Target, an Nlp family transcriptional regulator from Rhodospirillales: MALANQHPEDVKAAVRKTGITLTALGIRAGIPGATVRKCLYTPCPKGNRVVADYLGLDLFALWPEWYDRDGNRLSSRSRKTSAARSAGHRQKAAAA

Starting minibinder, the first parent: PPSLYERLKDMSPEERRRTAIAFVKEGAEISEAMKYLAIMAVENLLSEEEQIEFRRELARELQ

Co-folded model of the target and the binder:
């Protein structure tokens, strides 16, 4: 079963259509807007949690390549996808 | 509040599908972008068999 991270543009659009910018979301959460933007492309737990909480979704639902079902950051060792061919070149893996 | 995964894992199959549909419908009230994201994100929480039933019910509910 191939699970895939949500595309950064889809996440951005969902946030913007609620009427705020990613920078404004960062301000509300006490983190830099750049962190909120960057977290859509690379694992950043603080930013990822802010976005997930805002959208009402799990870290795993949004970024299954980076987080396990409990929301814990995946280890880089046991990822299901090839780093060279995956949309997100993540080497992280869940240790069950 | 508990994550969507945590809510779903304690439910019967029928209740899981109903809850997933409700979540997508709530997203659709916000925007088409949120609807689309909600559909794809919820599917990460479902098995292949559940995804098939989810898509069938969703097509009926959002026509």
């Amino acid at each position: 079963m191939a699970l895939a991270n949500q595309h950064p543009e889809d996440v951005k659009a969902a946030v913007r259509k609620t009427g705020i910018t990613l920078t404004a979301l960062g301000i509300r959460a006490g983190i830099p807007g750049a962190t909120v933007r960057k977290c859509l492309y690379t694992p950043c737990p603080k930013g990822n949690r802010v976005v997930a909480d805002y959208l009402g979704l799990d870290l795993f639902a949004l970024w299954p390549e980076w987080y396990d079902r409990d929301g814990n950051r995946l280890s880089s060792r046991s990822r299901k996808t090839s780093a060279a061919r995956s949309a997100g070149h993540r080497q992280k893996a869940a240790a069950a | 509040p508990p994550s969507l995964y945590e809510r779903l894992k304690d439910m019967s199959p029928e209740e899981r599908r109903r809850t997933a549909i409700a979540f997508v419908k709530e997203g659709a009230e916000i925007s088409e972008a949120m609807k689309y994201l909600a559909i794809m994100a919820v599917e990460n929480l479902l098995s292949e068999e559940e995804q098939i039933e989810f898509r069938r019910e969703l097509a009926r509910e959002l026509q």

All structures and binding effects here are computed, not measured.

## Variant 1

Q: L becomes I at positions 4 and 37. Binder L4 makes a backbone hydrogen bond to target D58, while L37, in helix 3, nestles among target Q6, V11, A14, L57 and L62. Is the pair predicted to be beneficial, detrimental or neutral?

A: Detrimental, so the parent stays. I4 loses the hydrogen bond, and I37 gains target D10 but leaves L57 and L62. Either replacement could be responsible.

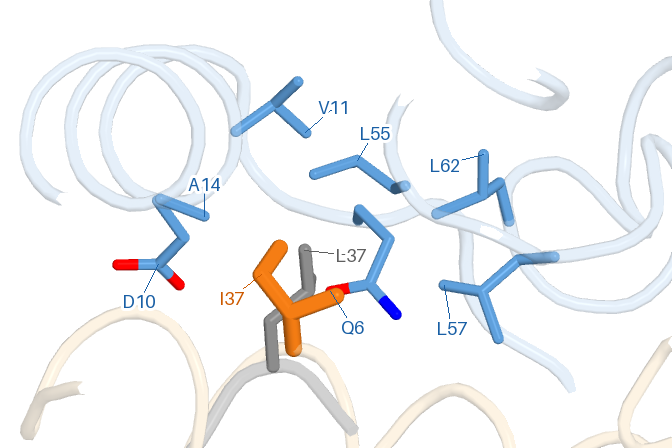
L to I at position 37, old side chain gray and new orange, with target residues including V11, L57 and L62 in blue. Here and below, any dashes link polar atoms that lie close in one sampled model; a bond that most other predictions lack is treated as absent in the text.

## Variant 2

Q: A becomes P at position 33, which rests against target A13 and K17, and L becomes I at position 37. How would you characterise the computed outcome?

A: Impaired binding, and neither is kept. P33 adds target A14 to its contacts, but I37 again loses L57 and L62, a plausible source of the cost.

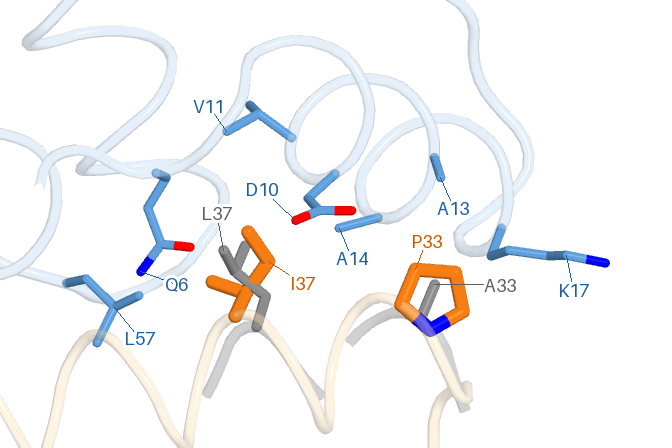
A to P at position 33 and L to I at position 37, near target A13, A14 and K17.

## Variant 3

Q: Can L to I at position 37 alone, beside target L57 and L62, be regarded as beneficial?

A: No, it is predicted to be detrimental, and L37 stays. No reliable bound structure emerges. The earlier variants suggest that isoleucine, which branches nearer the backbone, cannot match leucine's reach into this hydrophobic patch.

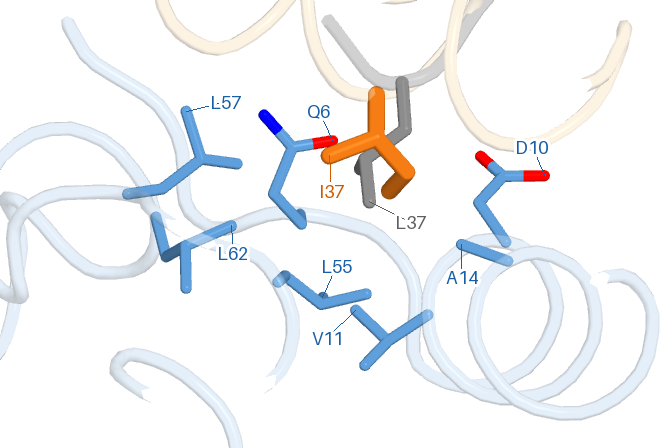
L to I at position 37, with target V11, A14, L57 and L62.

## Variant 4

Q: A becomes P at position 33, next to target A13 and K17, and Y becomes R at position 36, which lies against target D10. What would you expect this to do to binding?

A: Probably weaken it, by the prediction, so both are dropped. R36 forms a salt bridge with D10, but binder F23 and I30 lose contacts and N44 loses a hydrogen bond. The charge pair apparently does not compensate.

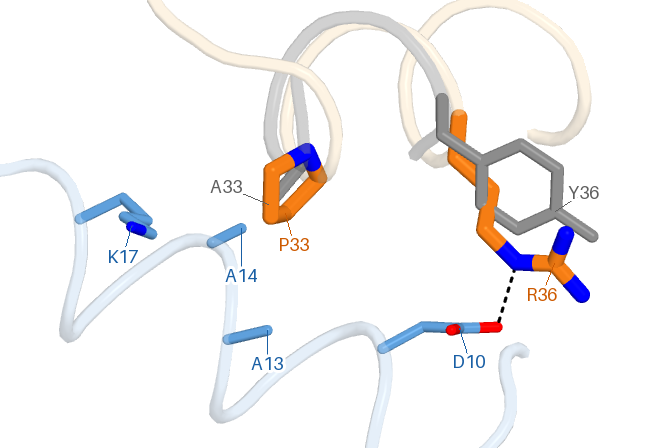
A to P at position 33 and Y to R at position 36, with target D10, A13 and K17.

## Variant 5

Q: In helix 3, E becomes Q at position 43 and N becomes V at position 44. E43 has no lasting target contact, while N44 touches target L3, A61 and P64 and hydrogen bonds to the backbone of A4 and A61. Do you estimate that this strengthens, weakens or preserves binding?

A: Strengthens it greatly, by the computed estimate, and this becomes the parent. Q43 remains unengaged, while V44 sits against target F60, A61 and P64. Valine probably suits this nonpolar surface better than an amide, although neither replacement is tested alone.

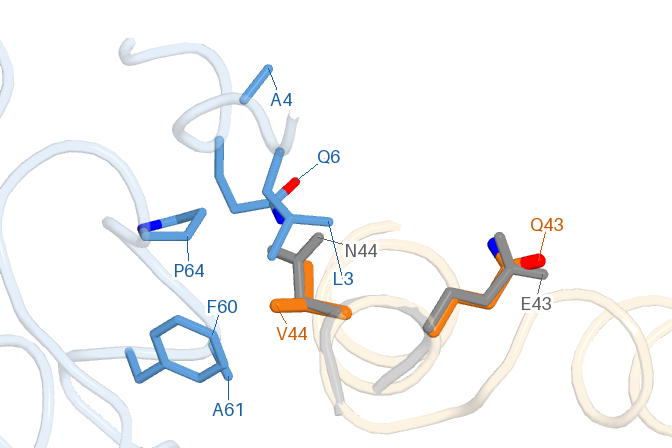
E to Q at position 43 and N to V at position 44, with target F60, A61 and P64.

## Variant 6

Q: L becomes I at position 37, in the hydrophobic patch, and M becomes R at position 40, which now only grazes target Q6. Which label fits the prediction: beneficial, detrimental or neutral?

A: Detrimental, and the parent stands. R40 also just grazes Q6, while I37 loses target L57 and L62, which likely contributes.

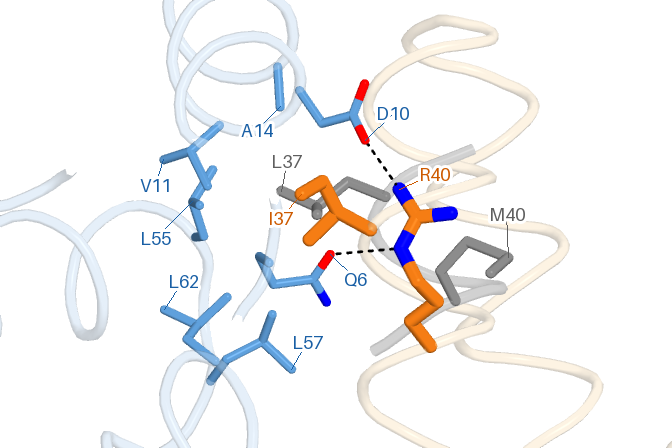
L to I at position 37 and M to R at position 40, with target Q6, L57 and L62.

## Variant 7

Q: What is the modelled outcome of M to R at position 40 alone, at the edge of target Q6?

A: Severely impaired binding, so M40 stays. R40 hydrogen bonds to Q6, but binder A33, Y36 and L37 lose target K17, D10 and A14, respectively. Accommodating arginine may unseat helix 3.

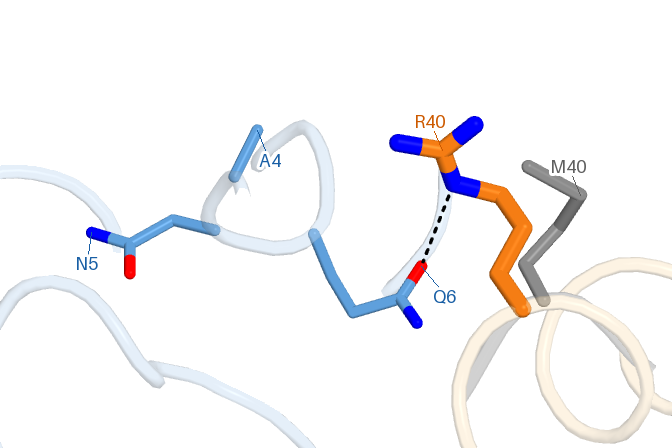
M to R at position 40, with target A4, N5 and Q6.

## Variant 8

Q: Q becomes N at position 63, the binder's last residue, which has no persistent target contact. Is this beneficial?

A: No, it is predicted to be inconsequential and is not carried forward. N63 is equally unengaged, so shortening the side chain probably matters little.

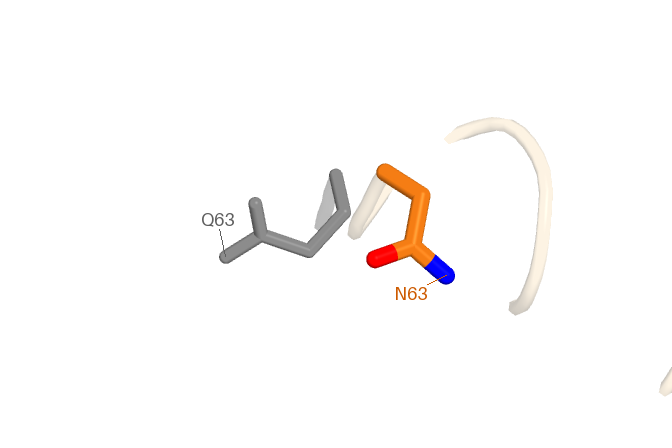
Q to N at position 63, with no target residue near enough to draw.

## Variant 9

Q: L becomes I at position 37, in the hydrophobic patch, and L becomes V at position 58, a helix 4 site without stable target contact. What should happen to binding, if anything?

A: It is predicted to weaken sharply, and both are discarded. The complex cannot be modelled reliably, so contacts cannot show what V58 adds to the cost of I37.

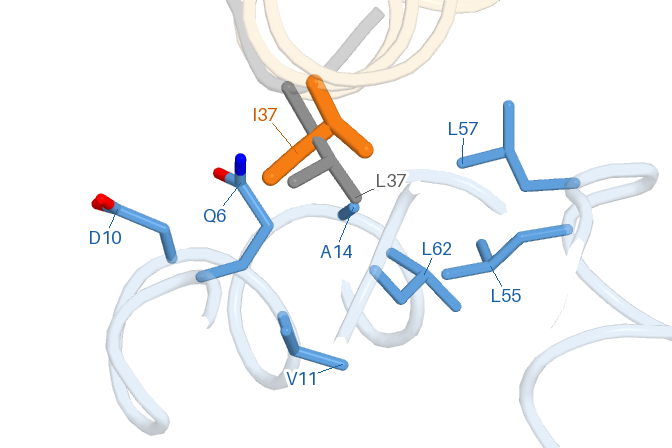
L to I at position 37, with target V11, L57 and L62.

## Variant 10

Q: S becomes P at position 3, a loop site brushing target D58, and L becomes I at position 37, beside target L57 and L62. Does this strengthen, weaken or preserve binding?

A: Weakens it greatly, by the computed estimate, leaving the parent in place. P3 settles against D58, but I37 again lacks L57 and L62. Both replacements may contribute.

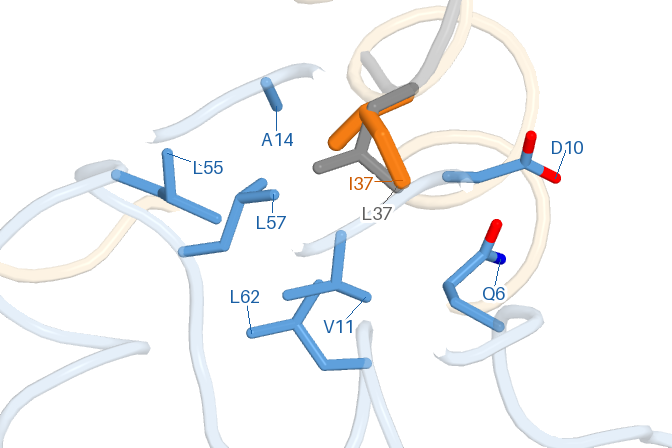
L to I at position 37, with target Q6, D10, L57 and L62.

## Variant 11

Q: L becomes H at position 37, in the hydrophobic patch, and L becomes I at position 45, which leans on target F60 and A61. Is the predicted effect beneficial, detrimental or neutral?

A: Strongly detrimental, and neither is kept. There is no trustworthy bound structure. Polar histidine plausibly fits the patch poorly, but its effect cannot be separated from that of I45.

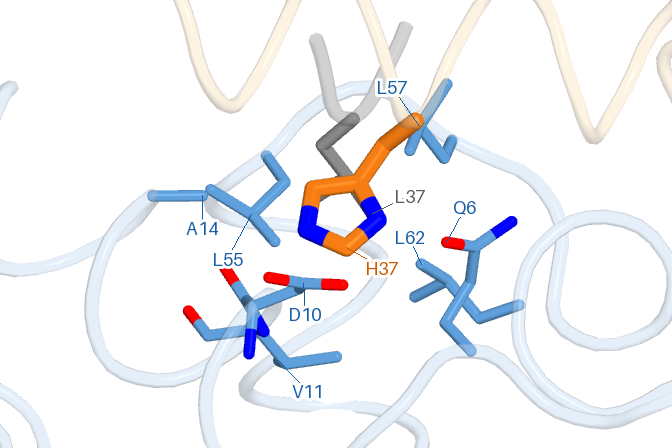
L to H at position 37, with target V11, A14, L57 and L62.

## Variant 12

Q: How would you describe the computed outcome of S to P at position 3 alone, where serine brushes target D58?

A: Impaired binding, so S3 stays. P3 touches D58 just as lightly, and the contacts do not explain the result. Serine often caps the start of a helix, a role proline may fill less well.

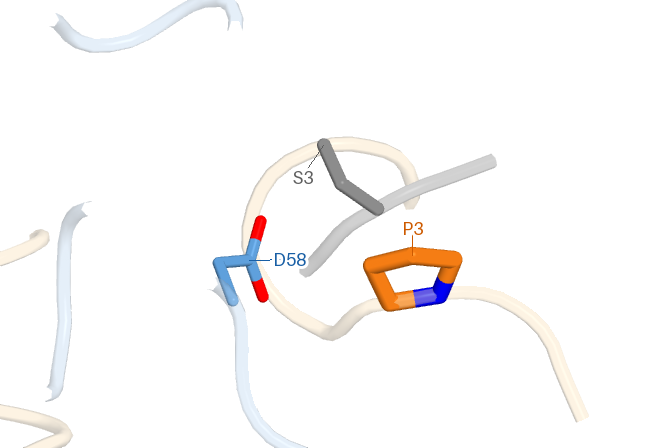
S to P at position 3, with target D58.

## Variant 13

Q: Binder Y36 lies against target D10. Can Y to R at position 36, on its own, be considered beneficial?

A: No, it is predicted to be highly detrimental, and Y36 stays. The binder's placement is too uncertain to assign contacts. The aromatic ring may offer packing that a flexible, charged chain cannot replace.

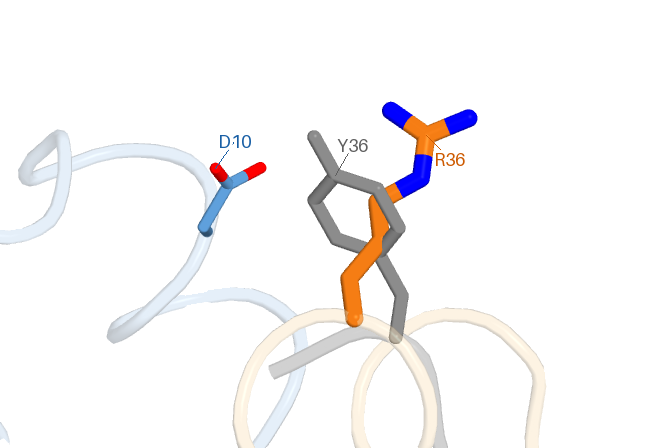
Y to R at position 36, with target D10.

## Variant 14

Q: Binder E6, in helix 1, sits near target D70, which is also acidic. What would you expect from E to Q at position 6?

A: Probably stronger binding, the prediction says, and this becomes the parent. The new glutamine only skims D70. It likely removes charge repulsion while keeping a similar size.

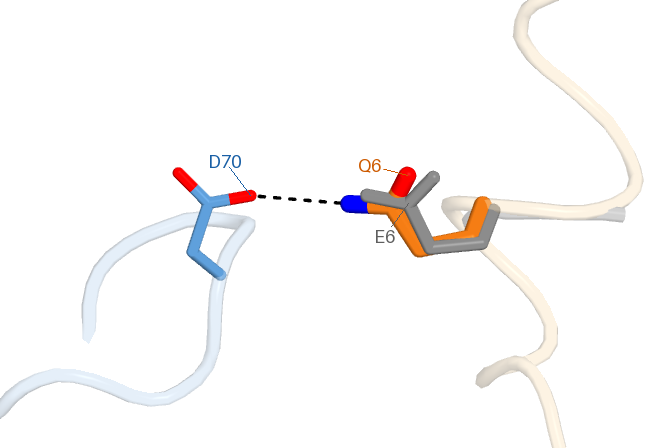
E to Q at binder position 6, with target D70.

## Variant 15

Q: A becomes P at position 33, against target A13 and K17, and M becomes R at position 40, grazing target Q6. Is binding strengthened, weakened or preserved?

A: Much weakened, by the computed estimate, so both are dropped. P33 adds target A14 and R40 presses on target Q6, but binder L37 loses L62, and A41 loses L57 and A61. Helix 3 may sit less snugly.

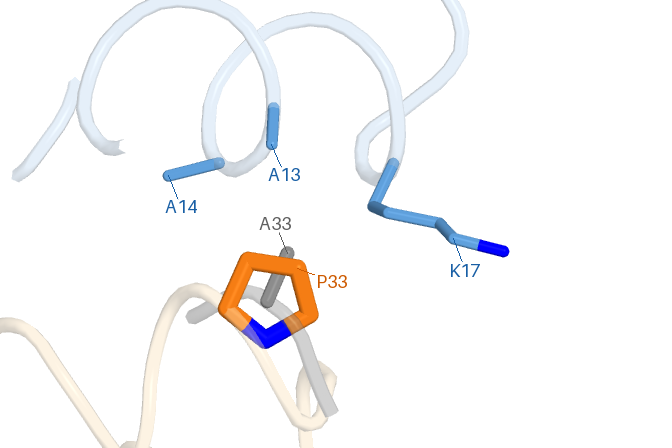
A to P at position 33, with target A13, A14 and K17.

## Variant 16

Q: M40 still grazes target Q6 in this parent. Is M to R at position 40 alone predicted to be beneficial, detrimental or neutral?

A: Strongly detrimental, and M40 stays. R40 contacts target Q6 more fully, while binder A33 loses K17 and L45 loses A61. The local gain again seems to cost packing along the helix.

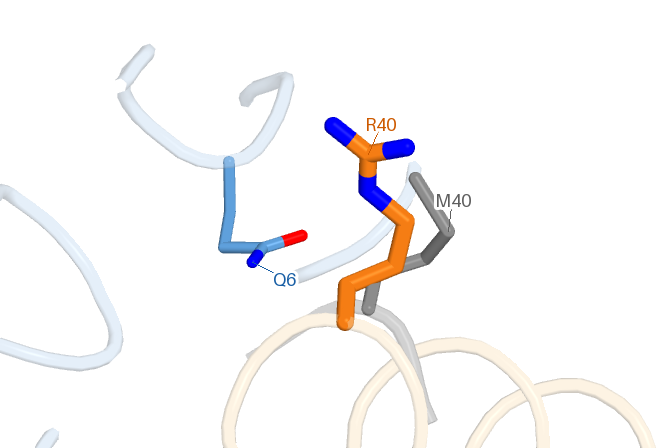
M to R at position 40, with target Q6.

## Variant 17

Q: Y becomes R at position 36, against target D10, and M becomes R at position 40, near target Q6. What binding outcome is modelled?

A: Severely impaired binding, and the parent stands. R36 holds no lasting contact, R40 rests on target Q6, and binder A33 loses K17. Each replacement is unfavorable alone, so both probably contribute.

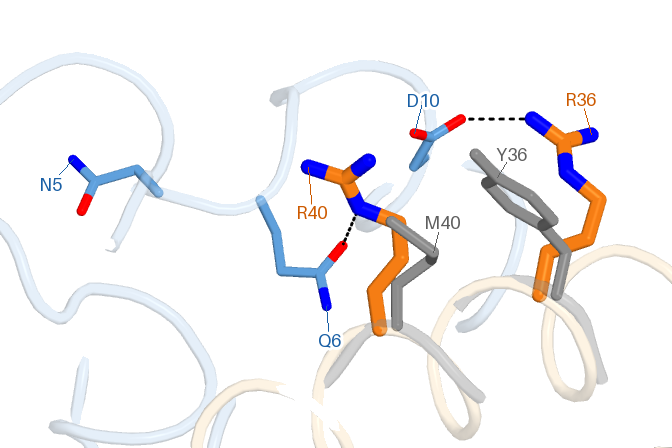
Y to R at position 36 and M to R at position 40, with the old binder laid onto the new pose near target N5, Q6 and D10.

## What this target wants

The best design is variant 14, predicted to bind far better than the start. It carries E to Q at positions 6 and 43, and N to V at position 44.

Final sequence: PPSLYQRLKDMSPEERRRTAIAFVKEGAEISEAMKYLAIMAVQVLLSEEEQIEFRRELARELQ

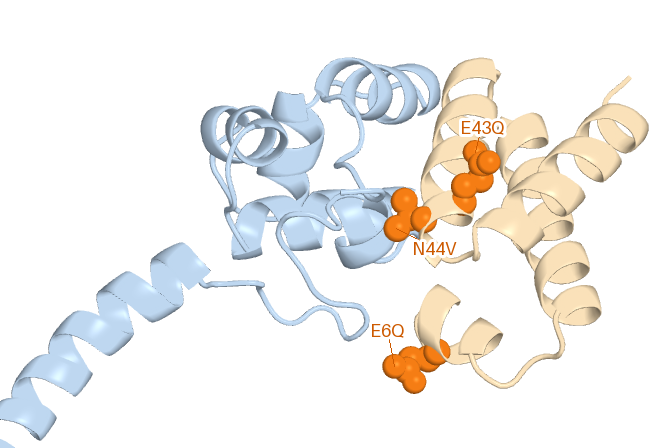
The final complex, target pale blue and binder pale orange, with side chains that differ from the start as orange spheres.

The predictions favor a largely nonpolar face on helix 3. At its center, leucine at position 37 reaches target V11, A14, L57 and L62. Small A33 fits against target A13 and K17, and A41 against L57 and A61. Aromatic Y36 covers target D10, while V44 and L45 meet the surface around F60 and A61, although valine's benefit is seen only together with Q43.

In helix 1, the predictions favor keeping the backbone hydrogen bonds from L4 and Y5 to target D58, with serine just before them and neutral glutamine rather than glutamate near target D70.

They disfavor isoleucine at position 37, and possibly histidine, along with proline at position 3 and arginine at position 36 or 40. In these models, a new salt bridge or hydrogen bond is no guarantee of improvement when existing packing is lost.